Biochemist: The target is a C2 domain-containing protein from Sauria: MNAVSLSKTPSEHGDIQFSLSYNDYLGRLTVVVLRARGLKLQDESRAVSVYVKVSLMNHNKLVRSKKTAAVLGSPNPEYNESFSFKANQTELDTASLSLSVLQNTEEKPHMLGRVVVGPYMYSRGKELEHWNEMISKPKELVKQWHALCYST

The starting minibinder is: QQESESILEVLRSMFESIEERLKRLEQKMQYVAQKIQQAGQAGSPEELKEYKKLMKLLRINYRDLRKKKERLEKQIEEYEEEEKEEEEEEQ

This is the structural model for those sequences.
């Protein structure tokens, strides 16, 4: 077995795929939430609905959140939803995006996993690479898979 | 492994996907409505309760998805206006 085969093993908490784009003229950050996979659903004996909450942060404080529609009955939901956020270039240097995958319950949503993308101050690895590629390709959507973490 | 695409092409593809998802959701709601009627006529209270729960979730998802479709239409218009403005500025 080689390293490539091991790298295709699903992440412990699943993965999420989304695209990023930044328009510096308009100060617009675009996030397209495409899909998630390999989610570990809670309480599988109940009807399950899962959604993604996208939060723009600045100086590690919440600026604005938006949510996808929930998807029923799948550990591999497809969303295909686009969100726009205002962030001028100065704000972008201290910004980050948090994407949380949540399962609806009767009481309150249960978080299945989360990922943060942003500059070096807030992210590393694939998350940082995605952010930097977004900046280097203005007005284009850059698509990437990310491993979800339960505790970041 | 990073991939890039035209935003308008992606948004338009997403619009087609939302319309298909709404169509499938409408069909599922119609099916569940039939099951609610059948369970009520047959006097099956546990089955009735379960289908009513499902219908409530489907209605919420339908409303959310229609709102997202409306937002996507506006986003497409915004990006189309941006392209038009950029072409006019280059003249």
């Amino acid at each position: 077995m080689n390293a490539v085969s091991l790298s295709k093993t699903p992440s412990e908490h699943g993965d999420i795929q989304f695209s990023l784009s930044y328009n510096d003229y308009l100060g617009r950050l675009t996030v397209v939430v495409l899909r998630a996979r390999g989610l570990k659903l809670q309480d599988e004996s109940r009807a399950v609905s899962v959604y993604v909450k996208v939060s723009l942060m600045n100086h590690n404080k919440l600026v604005r959140s938006k949510k996808t529609a929930a998807v029923l009955g799948s550990p591999n939901p497809e969303y295909n939803e686009s969100f726009s956020f205002k962030a001028n270039q100065t704000e972008l240097d201290t910004a980050s995006l948090s994407l949380s995958v949540l399962q609806n319950t009767e009481e309150k949503p249960h978080m299945l996993g989360r990922v943060v993308v942003g500059p070096y101050m807030y992210s590393r690895g694939k998350e940082l690479e995605h952010w930097n590629e977004m900046i280097s390709k203005p007005k284009e959507l850059v698509k990437q898979w990310h491993a979800l973490c339960y505790s970041t | 492994q990073q991939e890039s695409e035209s935003i308008l092409e992606v948004l338009r593809s997403m619009f087609e996907s939302i319309e298909e998802r709404l169509k499938r959701l409408e069909q599922k709601m119609q099916y569940v409505a039939q099951k609610i009627q059948q369970a009520g006529q047959a006097g099956s209270p546990e089955e009735l309760k379960e289908y009513k729960k499902l219908m409530k979730l489907l209605r919420i998802n339908y409303r959310d998805l229609r709102k997202k479709k409306e937002r996507l239409e506006k986003q497409i218009e915004e990006y189309e206006e941006e392209e038009k403005e950029e072409e006019e500025e280059e003249q």

Structural biologist: All the structures and binding effects we discuss are predicted, not measured.

Biochemist: Does the binder variant E3P+E86Q retain, exceed or fall short of the starting design's binding?

Structural biologist: It is predicted to retain it. In the binder's opening loop, Glu3 makes a backbone hydrogen bond and a salt bridge with target Lys143. Proline, lacking an amide hydrogen and a charge, loses both. In helix 2, Gln86 hydrogen-bonds to target Lys139 in place of a salt bridge, while binder Glu89 gains a possibly compensating bond to target Tyr25. The starting design remains our baseline.

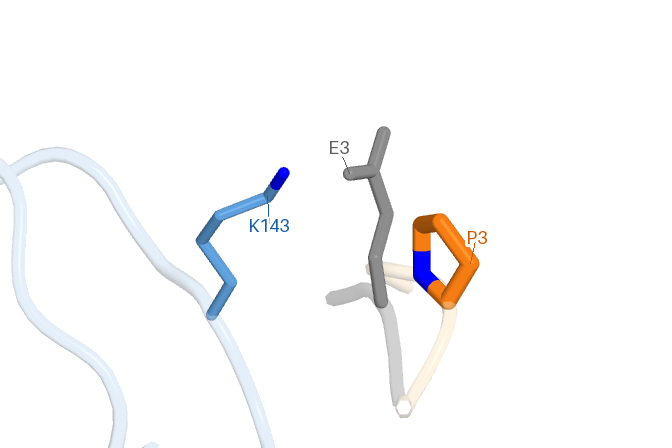
E3P beside target Lys143, with the old side chain gray, the new one orange and the target residue blue. Here and below, any dashes link polar atoms that lie close in one sampled model; the text counts only contacts that most of the models share.

Biochemist: What would you anticipate from E5A+E89Q?

Structural biologist: Essentially no change in predicted binding. Loop residue 5 loses its salt bridge to target Lys143 but keeps its backbone hydrogen bond to target Leu141, which alanine can make equally well. Gln89, in helix 2, gains a bond to target Tyr25. Neither mutation is kept.

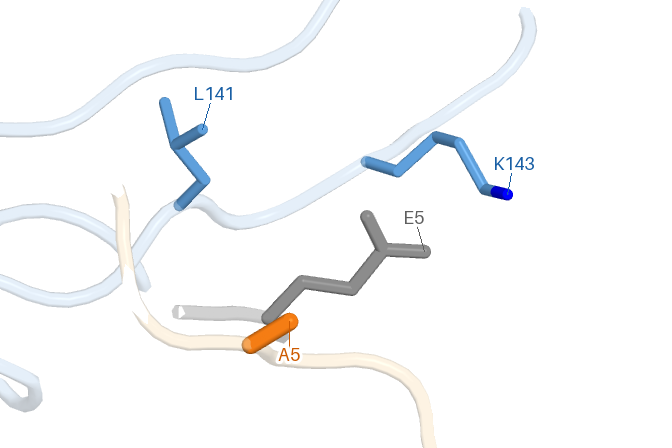
E5A with target Leu141 and Lys143.

Biochemist: How would you characterise the effect of Q2D?

Structural biologist: Neutral: modelled binding is unaltered. The loop's Gln2 rests against target Glu133, whereas aspartate finds no lasting partner, so that contact seems dispensable. The baseline stays.

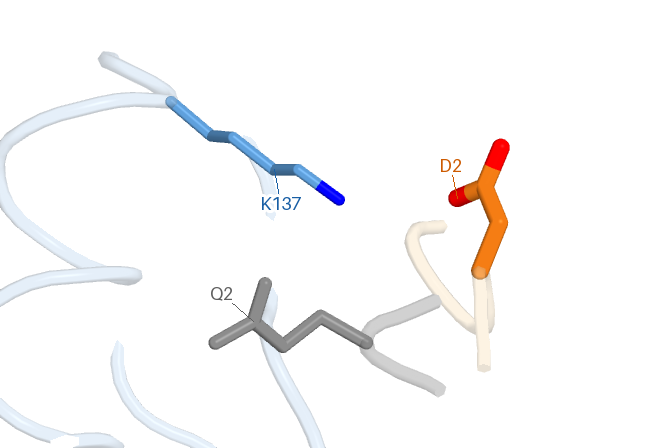
Q2D near target Lys137, with the old binder overlaid on the new pose.

Biochemist: Does S4W give better affinity than the baseline?

Structural biologist: No, predicted affinity is about equal. The loop's Ser4 hydrogen-bonds to target Glu140. Tryptophan gives up that bond and, for all its bulk, only grazes target Lys137, Glu140 and Leu141. It is not kept.

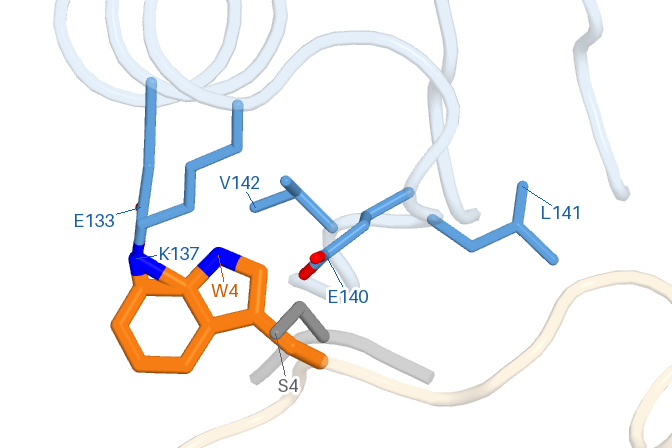
S4W among target Glu133, Lys137, Glu140, Leu141 and Val142.

Biochemist: Does E3R+L54F match, beat or trail the baseline?

Structural biologist: It matches it in the predictions, so the baseline stands. Arg3 loses the glutamate's bonds to target Lys143, whose charge it now shares. In helix 2, Leu54 only skims target Leu72, while phenylalanine settles against target Ala47. The loss and gain may cancel, or both may be minor.

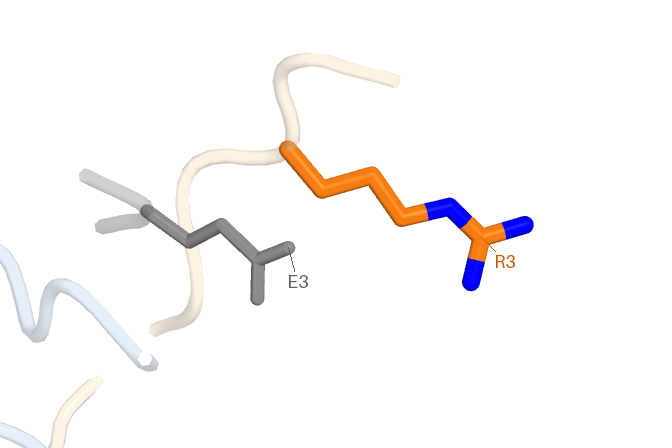
E3R, with the old binder overlaid on the new pose and no target residue near enough to draw.

Biochemist: What would you expect of R21V+E82N?

Structural biologist: A decline in predicted binding, so it is dropped. In the baseline, Arg21 of helix 1 hydrogen-bonds to the backbone of target Tyr79, and Glu82 of helix 2 touches target Leu26 and pairs with target Arg28. The shorter, uncharged replacements probably cannot do this, but the variant's placement is too uncertain to tell, and neither mutation can be singled out.

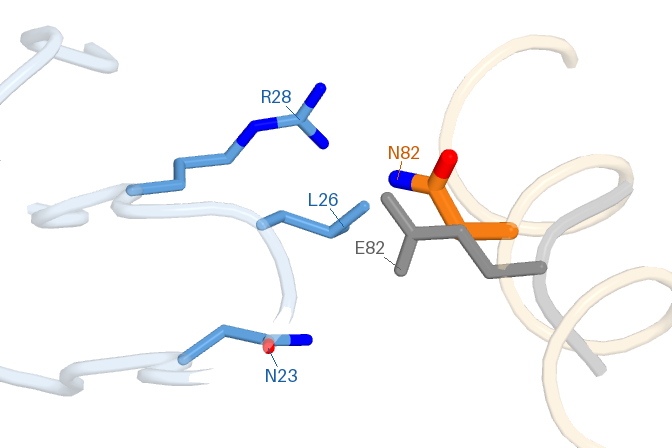
E82N with target Asn23, Leu26 and Arg28.

Biochemist: What effect does E3V+S4A have on binding?

Structural biologist: A neutral one, as computed. Binder Val3 loses the bonds to target Lys143, and Ala4 still lies against target Glu140 but has no hydroxyl to bond with it. The loop again appears tolerant, and the baseline is unchanged.

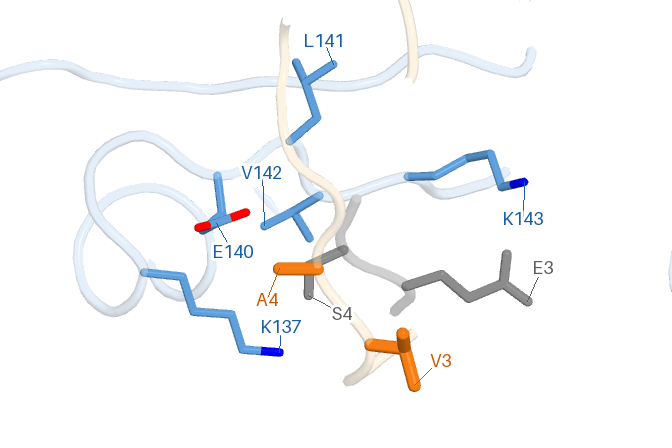
E3V+S4A with target Lys137, Glu140, Leu141, Val142 and Lys143.

Biochemist: Does E3N+E5F improve on the baseline's affinity?

Structural biologist: Yes, predicted affinity is better. Both loop positions give up salt bridges to target Lys143 but keep their backbone bonds, to target Lys143 and Leu141 respectively. Asn3 adds a hydrogen bond to target Glu133, which a glutamate would tend to repel, and Phe5 lies against Lys143, whose long hydrocarbon stem can suit a ring. Either mutation could be responsible, and both enter the baseline.

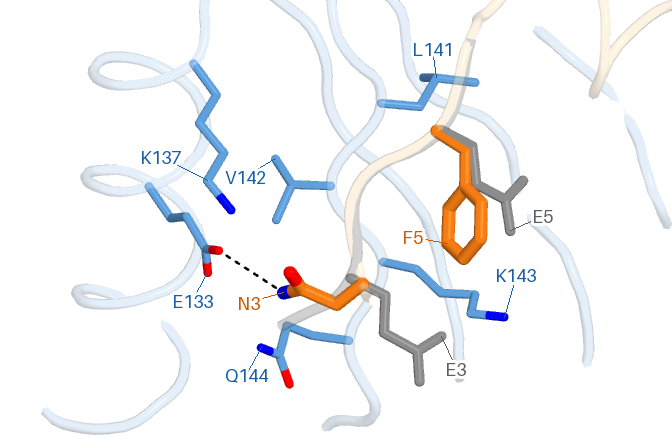
E3N+E5F with target Glu133, Lys137 and Leu141 through Gln144.

Biochemist: Does N3W+Y79G retain, exceed or fall short of that binding?

Structural biologist: It is predicted to fall far short, and is discarded. With no reliable bound arrangement, I can only reason from what is removed: Asn3's bond to target Glu133, and the hydrogen bonds from binder Tyr79, in helix 2, to target Arg28 and Thr30. Glycine may also destabilise that helix.

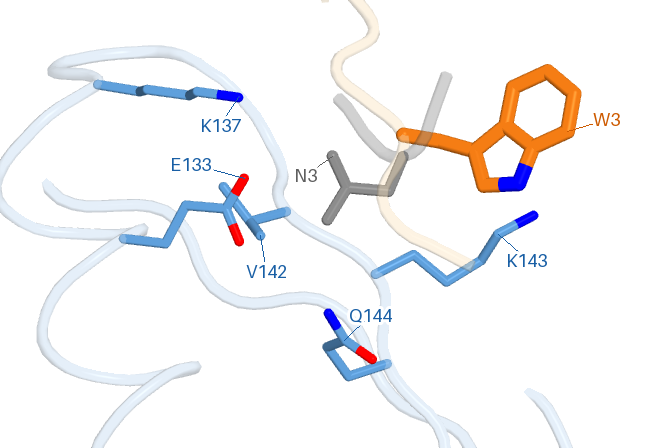
N3W with target Glu133, Lys137, Val142, Lys143 and Gln144.

Biochemist: What outcome do you anticipate for S17N+R71H?

Structural biologist: A decline in computed binding, so the baseline holds. Position 17, in helix 1, loses a faint contact with target Asn80. Position 71, in helix 2, goes from having no stable partner to brushing target Ser82. These small changes don't explain the result.

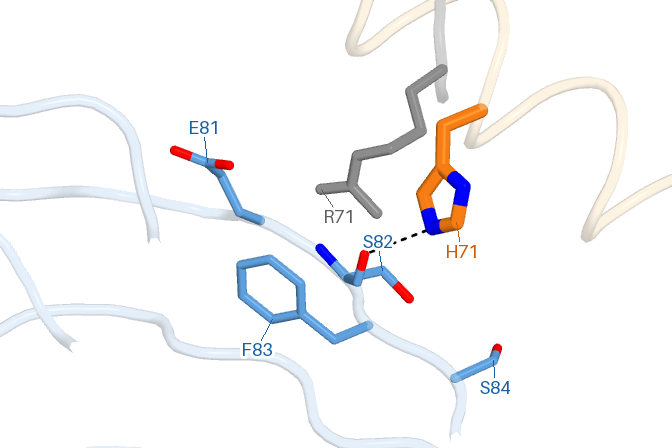
R71H with target Glu81, Ser82, Phe83 and Ser84.

Biochemist: How would you characterise I7A?

Structural biologist: Favourable: predicted binding improves. Ile7, at the start of helix 1, contacts target Ser21, Lys139 and Leu141. Alanine sits against target Glu140 and Leu141 and forms a backbone hydrogen bond with Lys139, perhaps because removing the branched side chain lets the main chains approach. Binder Glu82 also switches its salt bridge from target Arg28 to Lys139. Ala7 is carried forward.

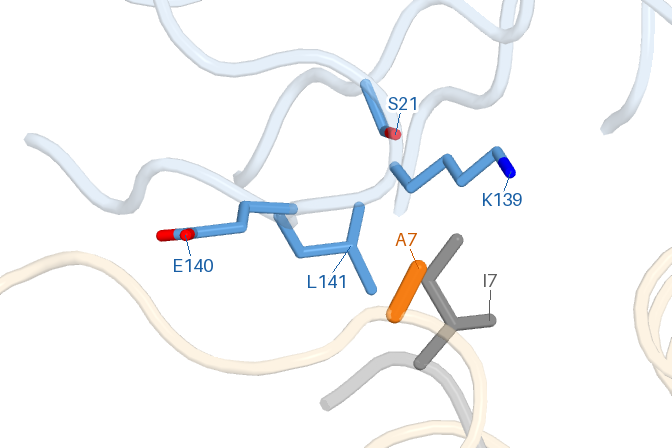
I7A with target Ser21, Lys139, Glu140 and Leu141.

Biochemist: Does M14L+Y79L give better affinity than this baseline?

Structural biologist: Yes, modelled affinity is better, and both mutations are kept. Met14, in helix 1, rests on target Val32, while binder Tyr79 contacts target Leu26 and bonds to Thr30. The leucines make only light contact, Leu14 with target Val32 and Asn80, and Leu79 with target Asn23 and Leu26. That hardly explains the gain, though a new bond from binder Asn3 to the backbone of target Lys143 may contribute.

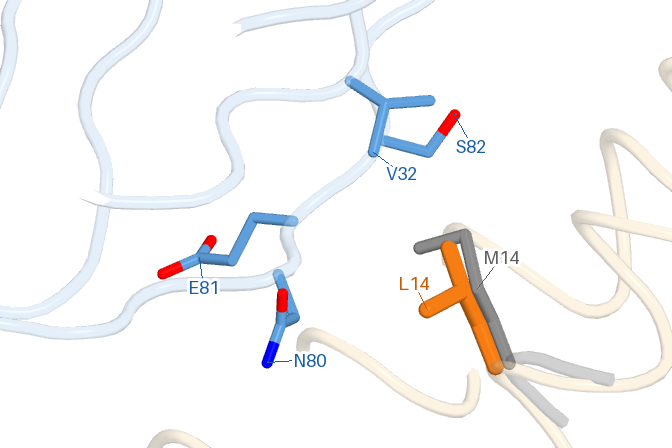
M14L with target Val32, Asn80, Glu81 and Ser82.

Biochemist: Does S6G+E82M match, beat or trail the baseline?

Structural biologist: It is expected to match it, and is not adopted. Loop position 6 only skirts target Lys139 and Glu140 with either residue. Binder Met82 loses the salt bridge to Lys139 but stays against target Tyr25 and Leu26, where nonpolar contact may make up for it.

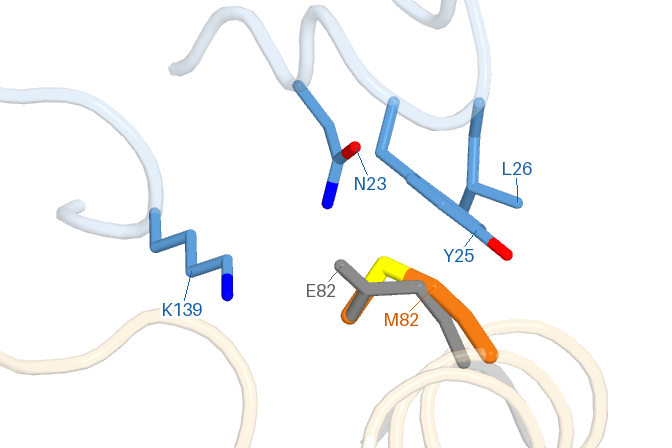
E82M with target Asn23, Tyr25, Leu26 and Lys139.

Biochemist: What would you expect from L11F+E88I?

Structural biologist: An improvement in predicted binding. Leu11, in helix 1, scarcely reaches the target, whereas phenylalanine presses against target Thr30, Ser82 and Leu141, plausibly filling space over the strands. The binder shifts: its Ser17 bonds to target Asn80 and its Arg21 to the backbone of target Tyr79, while Ala7's backbone bond is among those lost. Position 88, in helix 2, has no lasting contact before or after, which points to Phe11 without isolating it. Both join the baseline.

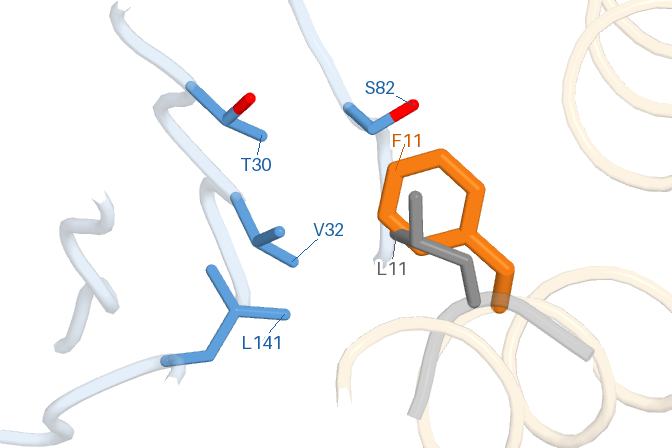
L11F with target Thr30, Val32, Ser82 and Leu141.

Biochemist: What is the effect of L72F+E82K?

Structural biologist: Strongly unfavourable: predicted binding suffers greatly, so neither is kept. In helix 2, Leu72 lightly touches target Ser82, and Glu82 contacts target Leu26 and again pairs with Arg28. Lysine could repel that arginine, and phenylalanine could crowd the interface, but the variant has no dependable pose to confirm either idea.

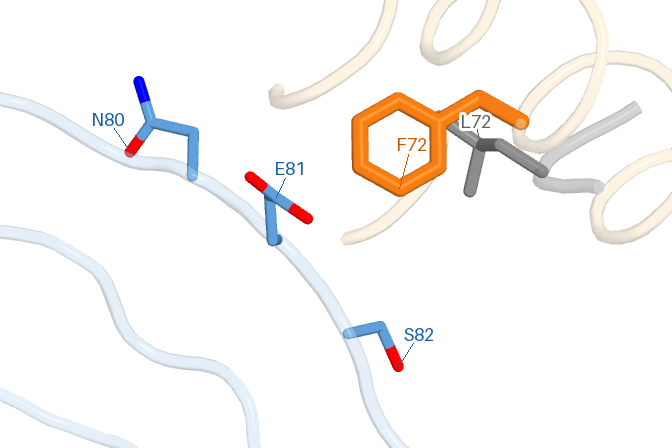
L72F with target Asn80, Glu81 and Ser82.

Biochemist: Does S4V+A7M improve on the baseline's affinity?

Structural biologist: Yes, computed affinity is better. Binder Val4 trades serine's hydrogen bond to target Glu140 for packing against that residue and target Lys137. Ala7 by now only grazes target Lys139 and Leu141, while the long, flexible methionine nestles against target Thr30 and Leu141. Added nonpolar contact at either site may explain the gain, and both are kept.

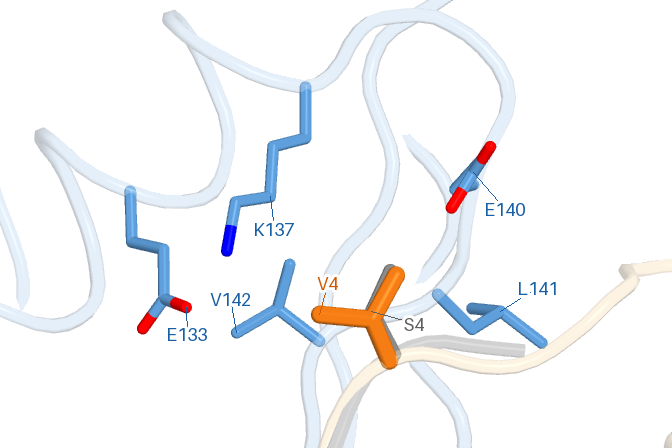
S4V with target Glu133, Lys137, Glu140, Leu141 and Val142.

Biochemist: Which design is best overall?

Structural biologist: That one, which is predicted to bind far better than the start, with a confidently modelled interface. It carries E3N+S4V+E5F+I7M+L11F+M14L+Y79L+E88I, and its sequence is: QQNVFSMLEVFRSLFESIEERLKRLEQKMQYVAQKIQQAGQAGSPEELKEYKKLMKLLRINYRDLRKKKERLEKQIEELEEEEKEEEIEEQ

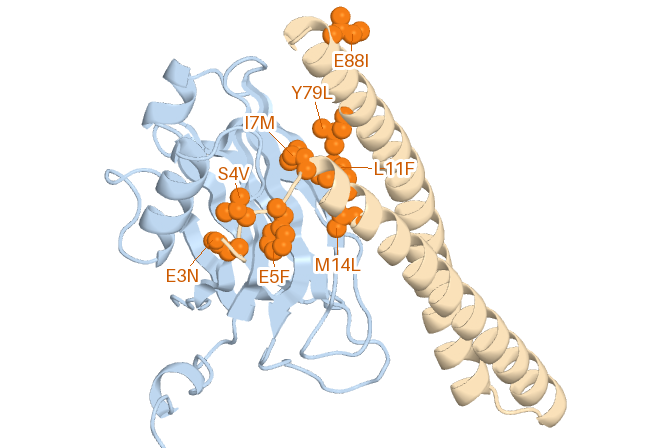
The final complex, with the target pale blue, the binder pale orange and side chains that differ from the start as orange spheres.

Biochemist: So what does this target want from a binder?

Structural biologist: The predictions favour a loop whose backbone pairs with target Leu141 and Lys143, with a neutral hydrogen-bonding side chain at binder position 3 for target Glu133, and nonpolar ones at 4 and 5. In helix 1, they favour hydrophobic residues at 7, 10, 11 and 14, including a ring at 11, covering target Thr30, Val32, Ser82 and Leu141. Size alone is a poor guide, since alanine and methionine at 7 each feature in a gain, in different backgrounds.

Around this patch they favour polar partners: binder Ser17 for target Asn80, binder Arg21 and Lys68 for target Glu81, and binder Glu82 and Glu86 for target Arg28 and Lys139, although Met82 and Gln86 are tolerated.

They argue against bulk at 3 with glycine at 79, shortening Arg21 and Glu82 together, a ring at 72 with a positive charge at 82, and S17N+R71H. Each of those warnings applies to a pair, so the blame for any single mutation remains an inference.